How does a small helical protein hold on to a surface made of loops, where charged and polar groups that water solvates well lie among aromatic rings? That is the problem posed by this site on a pentapeptide repeat-containing protein from Eubacteriales.

Here is the target: MNGCKGDGCDFSQSTFIASVLEKGTYCYGNFSNTLWKDSSIVQVKLCMAYLSDSKFKKLKFDQVDLTRAEFFHTSLKGVDLSGCLIEGITVSESFSELRGLKIDASQALDIALLLGVKI

And here is our starting minibinder, 90 residues long: SSRLLEELFAAIVAVDPEFSRGMADRARYMFAILQRPGDYSEAEVRSALNFFRNLYNAYGSDDDAEAAYDAVVGQLPEAVQRSIEELIAQ

Backbone model:
Amino acid sequence: MNGCKGDGCDFSQSTFIASVLEKGTYCYGNFSNTLWKDSSIVQVKLCMAYLSDSKFKKLKFDQVDLTRAEFFHTSLKGVDLSGCLIEGITVSESFSELRGLKIDASQALDIALLLGVKI
Amino acid sequence: SSRLLEELFAAIVAVDPEFSRGMADRARYMFAILQRPGDYSEAEVRSALNFFRNLYNAYGSDDDAEAAYDAVVGQLPEAVQRSIEELIAQ
Repeated sequence: MNGCKGDGCDFSQSTFIASVLEKGTYCYGNFSNTLWKDSSIVQVKLCMAYLSDSKFKKLKFDQVDLTRAEFFHTSLKGVDLSGCLIEGITVSESFSELRGLKIDASQALDIALLLGVKI
Repeated sequence: SSRLLEELFAAIVAVDPEFSRGMADRARYMFAILQRPGDYSEAEVRSALNFFRNLYNAYGSDDDAEAAYDAVVGQLPEAVQRSIEELIAQ
């Protein structure tokens, strides 16, 4: 999918295999309970999107706006968000989703604030 | 009302300790949208309706959480209540 205007759209319970979402907006989109395999999200706005209860098997994020996106019950192990906006993302109380997540050093403040550290 | 929301969060945490401060903050934001849906875009309102449908699906089987949920939703405009009920029913 390329350049789509999908704000508020419901893609819940969908499966994305070998899929590419490129240059679109899906802010407030519902991607809960989704499976992503061998897929890429590139230059997409997913601000405030629901990505909860999902499974990522080789999902690449490249220049994605994930500001205030929800990853509740979605493991980010093996995911690289270093090129993305991650301010205000939401995870479980144990922060278990963050185990194995790769970020850039410039994003350390976003993670510290997520953990409840005051700066 | 914030008191009813805090009672709902306490009931949810009692059955799901992973329900985070971030999730509670998101619920407060979504509730505010549904209190005044005319002040927000259709996408924002749809997102908030889906959030509360998802809360019901996740926690509505617990008697205390369901009672607290019903009290919170009962504070919303009647049209919003019906929209949530329709989403739950499908």

Every structure and binding outcome that follows is predicted by a model, and none is measured. We compare each candidate with the parent sequence, meaning the best design so far. Substitutions are always in the binder.

We begin in helix 3 with Ala58→Arg, where the alanine makes no lasting contact with the target. Predicted binding is much stronger. The arginine forms salt bridges with target Asp53 and Glu70, hydrogen-bonds to Ser52 and rests against Phe72. Its long, positive side chain probably succeeds by reaching two carboxylates that alanine cannot. This becomes the parent sequence.

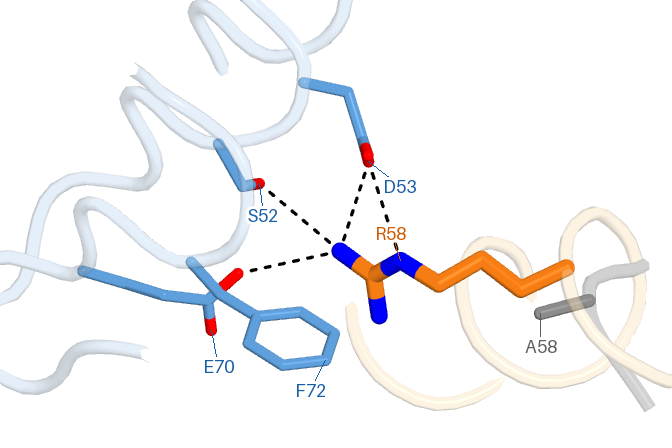
Ala58→Arg beside target Ser52, Asp53, Glu70 and Phe72, with the old side chain gray, the new one orange and target residues blue. Only one of the repeated predictions is pictured each time, with dashes for its possible hydrogen bonds; the text counts only contacts that most of the models share.

Next we pair Glu18→Asp with Arg58→Thr. Glu18, in a binder loop, lies along target Ser92 and hydrogen-bonds to Glu93 and Ser94, while Arg58 holds the acidic pair. This candidate ranks far worse. Asp18 keeps the backbone-to-backbone bond to target Glu93 and finds His73 and Phe72, but lets go of Ser94. Thr58 has no steady partner. The lost salt bridges are a likely cause, though we cannot separate the two substitutions.

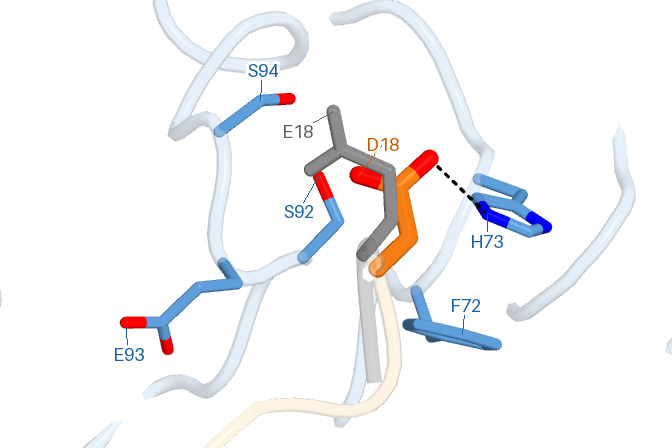
Glu18→Asp with target Phe72, His73, Ser92, Glu93 and Ser94.

In the same loop, consider Ser20→His. The serine hydrogen-bonds to the backbone of target Val91 and nestles against Ser92 and Glu93. The calculation strongly disfavors the change. Histidine still touches those two neighbors but loses the hydrogen bond, suggesting that a small hydroxyl group fits this backbone better than a ring does.

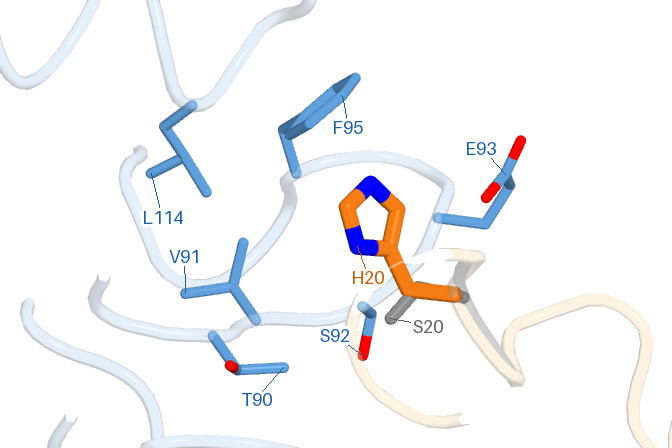
Ser20→His near target Val91, Ser92 and Glu93.

Another candidate combines Ser20→Lys, at that same serine, with Glu44→His in helix 3, where the glutamate leans on target Tyr28. It ranks far below the parent sequence. The model cannot place this binder reliably, so we have no new contacts to read. Losing the serine may again matter, but either substitution could be responsible.

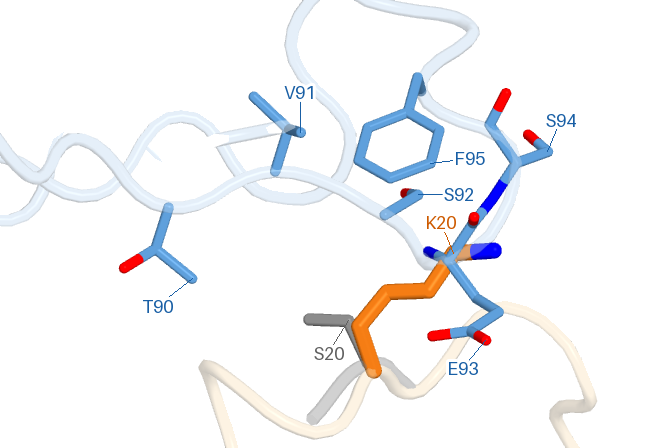
Ser20→Lys, overlaid on the parent pose, near target Val91, Ser92 and Glu93.

What about Tyr59→Leu? This helix 3 tyrosine only grazes target Phe72. Predicted binding is much weaker, and no dependable arrangement of the complex emerges. So slight a contact does not explain the result.

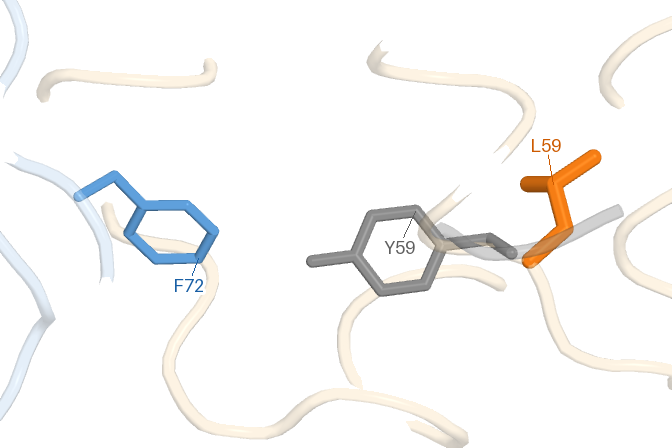
Tyr59→Leu, overlaid on the parent pose, beside target Phe72.

Now take Phe19→Met together with Arg26→Val. The loop phenylalanine just brushes target Phe72 and Glu93. The arginine, in helix 2, makes a salt bridge with target Glu70 and hydrogen-bonds to Thr90 and the Arg68 backbone. The pair is predicted to destabilize the complex greatly, leaving the binder's placement uncertain. Valine cannot supply those polar interactions, a plausible cost, although the methionine may contribute too.

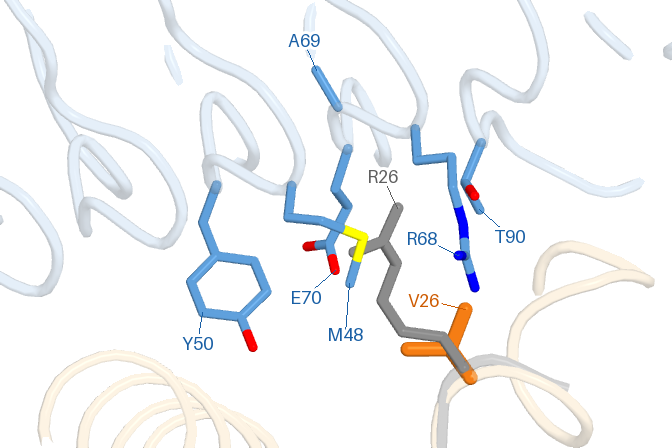
Arg26→Val, overlaid on the parent pose, near target Arg68, Glu70 and Thr90.

Back in helix 3, we have Asn50→Phe with Arg53→Lys. The asparagine touches target Asn30, and the arginine forms a salt bridge with target Asp10. This candidate ranks better. The new ring spreads across target Gly8, Cys9, Asp10, Asn30 and Tyr50, while the lysine keeps the salt bridge and adds a hydrogen bond to target Ser12. Binder Asn54 gains hydrogen bonds to target Asn30 and Ser32, though some helix 2 packing is lost. Broader coverage and extra polar bonds may both help, so neither substitution gets sole credit. We carry both forward.

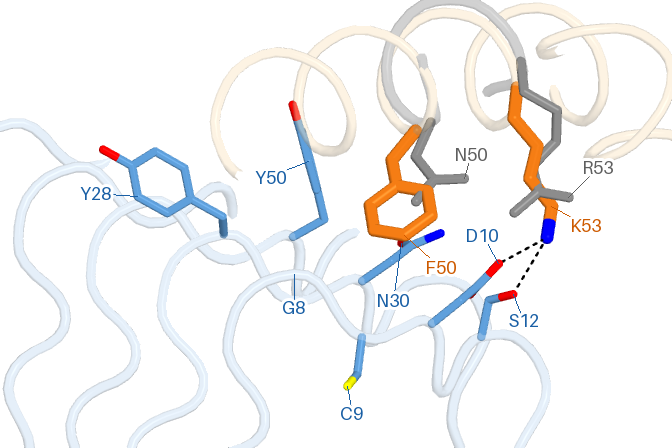
Asn50→Phe and Arg53→Lys with target Gly8, Cys9, Asp10, Ser12, Asn30 and Tyr50.

One helical turn away comes Ser47→Gly. The serine sits against target Tyr28 and hydrogen-bonds to target Tyr50 through both side chain and backbone. Glycine is favored by the calculation. It retains only the backbone bond, but binder Arg26 now reaches target Tyr50 and the Met48 backbone, and binder Tyr29 regains contact with Met48. Removing the side chain may let helix 2 settle closer. Gly47 joins the parent sequence.

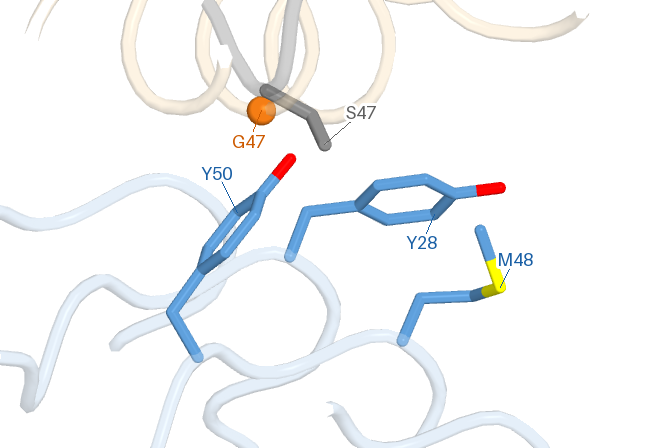
Ser47→Gly among target Tyr28, Met48 and Tyr50.

We turn to Phe19→Trp with Arg58→Val. The phenylalanine skims target Phe72 and Glu93, and the arginine bridges target Asp53 and Glu70. Predicted binding is far weaker. Tryptophan lies against target Phe72, but valine makes no persistent contact. Presumably the added packing cannot repay two lost salt bridges, though the tryptophan could carry its own cost.

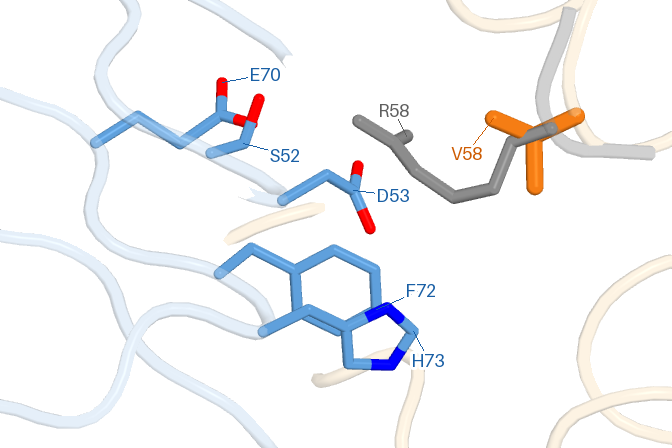
Arg58→Val facing target Asp53, Glu70 and Phe72.

The next candidate carries Leu49→Glu in helix 3 and Glu66→Arg in helix 4. Neither original residue steadily engages the target. The ranking is essentially unchanged, and we keep the parent sequence. The new side chains also stay off the target, which probably explains why such different chemistry is tolerated.

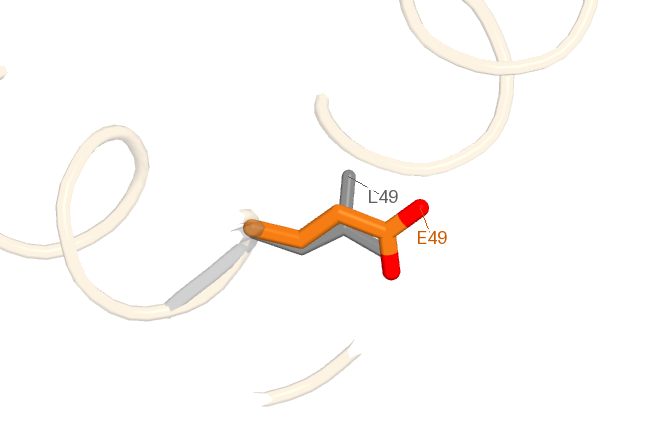
Leu49→Glu, with no target residue close enough to draw.

With Gly47→Phe, we replace a residue whose only contact is its backbone bond to target Tyr50. The candidate ranks worse. The bond survives, and the ring meets target Tyr28, Met48 and Tyr50, yet binder Arg26 loses its hold on target Tyr50 and the backbones of Met48 and Arg68. Bulk here seems to win local contacts at the arginine's expense.

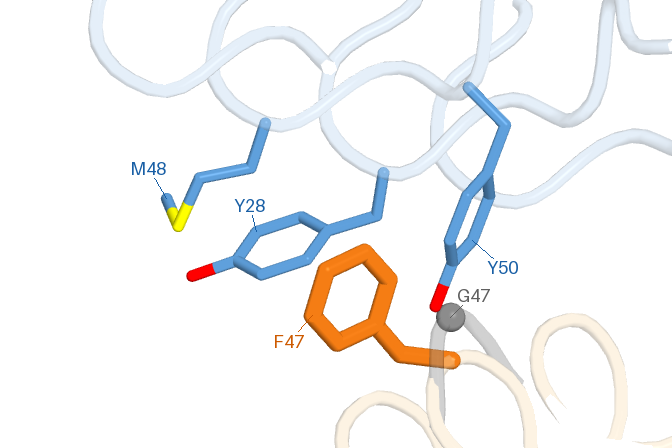
Gly47→Phe among target Tyr28, Met48 and Tyr50.

Phe51→Tyr adds a hydroxyl to a helix 3 ring that rests on target Tyr50. Predicted binding stays about the same, so the parent sequence stands. Tyrosine makes the same contact, suggesting that the ring does the work and the hydroxyl adds little.

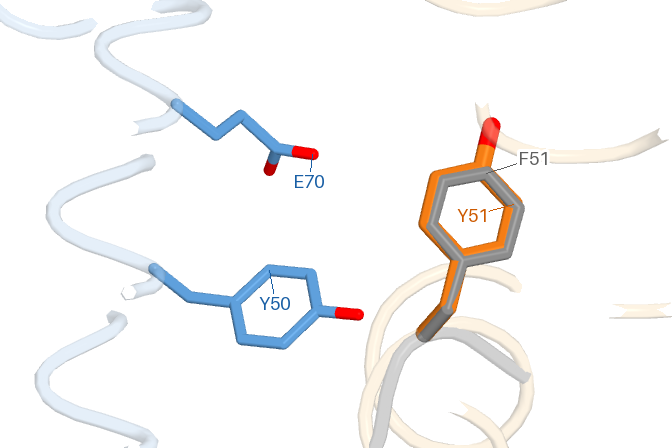
Phe51→Tyr beside target Tyr50 and Glu70.

Then there is Glu44→Tyr, at the glutamate lying against target Tyr28. This substitution is predicted to destabilize the complex. Tyrosine touches the same partner, while binder Arg26 and Arg46 lose packing against target Glu70 and Gly8, respectively. The ring may shift the binder a little, but its own contacts offer no clear explanation.

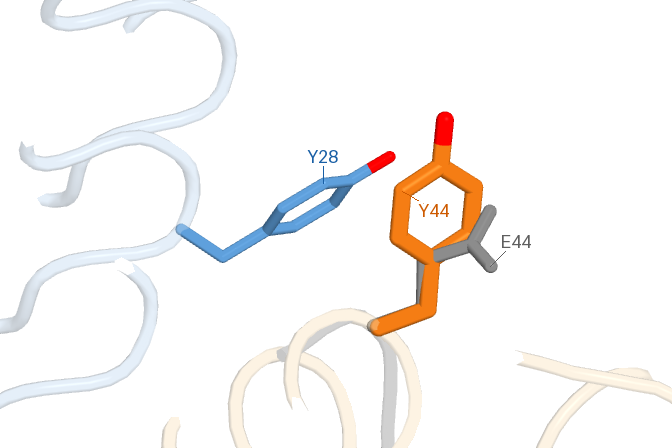
Glu44→Tyr beside target Tyr28.

In helix 2, consider Arg26→Trp. In the current parent sequence, this arginine hydrogen-bonds to the backbones of target Met48 and Arg68, lies against Tyr50 and pairs with Glu70. The candidate is strongly disfavored. Tryptophan touches target Met48 and hydrogen-bonds to Thr90, which apparently cannot replace the salt bridge and both backbone bonds.

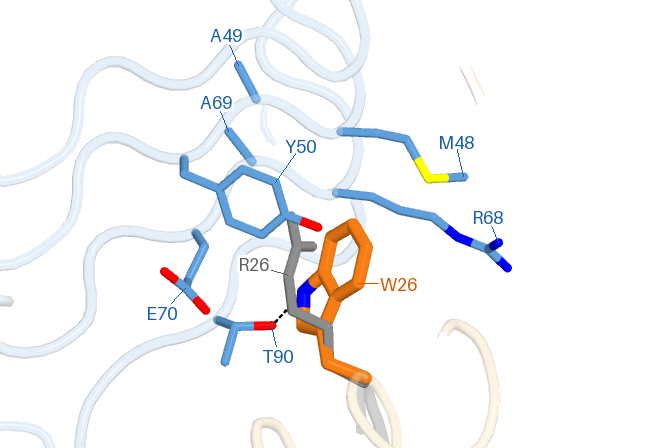
Arg26→Trp with target Met48, Tyr50, Arg68, Glu70 and Thr90.

Ala43→Leu and Arg58→Leu alter opposite ends of helix 3, where the alanine touches target Asp7 and the arginine engages target Asp53, Glu70 and Phe72. Together they rank far worse, and the model finds no trustworthy binding geometry. Leucine cannot form salt bridges, which fits the other losses of Arg58, although each of those also came with a second substitution.

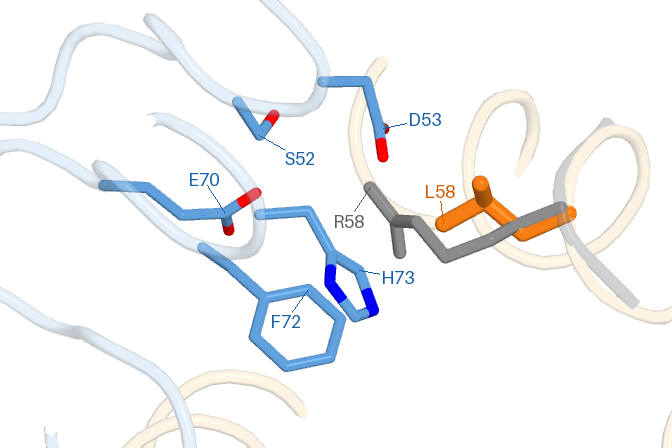
Arg58→Leu, overlaid on the parent pose, facing target Asp53, Glu70 and Phe72.

Arg26→Phe puts a plain aromatic ring in place of the arginine that links target Met48, Tyr50, Arg68 and Glu70. Predicted binding is much weaker. The ring still contacts Met48, Tyr50 and Glu70, but makes no hydrogen bond or salt bridge. As with tryptophan, filling the space appears insufficient without arginine's charge and hydrogen-bond donors.

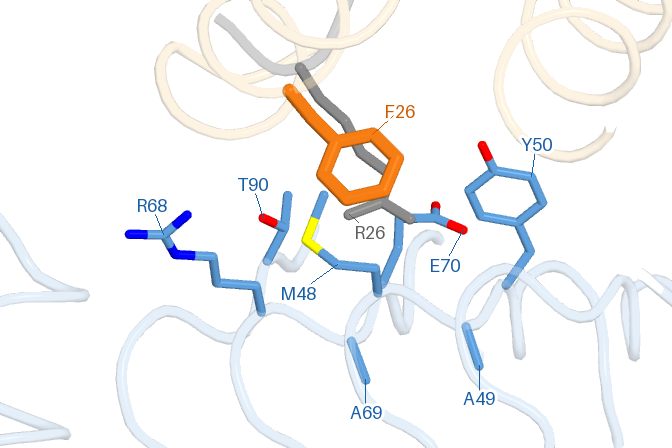
Arg26→Phe with target Met48, Tyr50, Arg68 and Glu70.

The best design of the series therefore carries Ser47→Gly, Asn50→Phe, Arg53→Lys and Ala58→Arg. It ranks far better than the start, and its interface is predicted with confidence.

Its sequence is: SSRLLEELFAAIVAVDPEFSRGMADRARYMFAILQRPGDYSEAEVRGALFFFKNLYNRYGSDDDAEAAYDAVVGQLPEAVQRSIEELIAQ

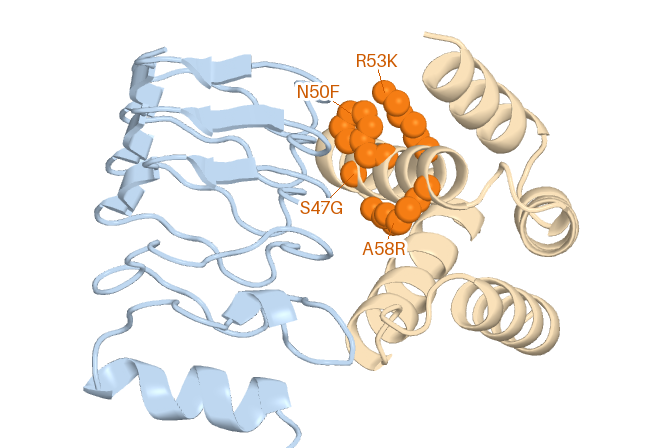
The whole final complex, with the target pale blue, the binder pale orange and side chains that differ from the start as orange spheres.

So what does this target want? The predictions favor arginines at binder positions 26 and 58, the first bonding to target Glu70 and nearby backbone, the second spanning target Asp53 and Glu70. Along binder helix 3, they favor glycine at 47, phenylalanine at 50 together with lysine at 53 near target Asp10, and either phenylalanine or tyrosine at 51 against target Tyr50. In the binder loop, they favor a small hydrogen-bonding serine at 20 and, less certainly, glutamate at 18, following the target from Val91 to Ser94.

They disfavor uncharged replacements for either arginine, bulky side chains at binder positions 20 and 47, tyrosine at 44, and leucine in place of Tyr59. In these models, a larger ring is a poor trade wherever it costs a well-placed salt bridge or hydrogen bond to the target's backbone.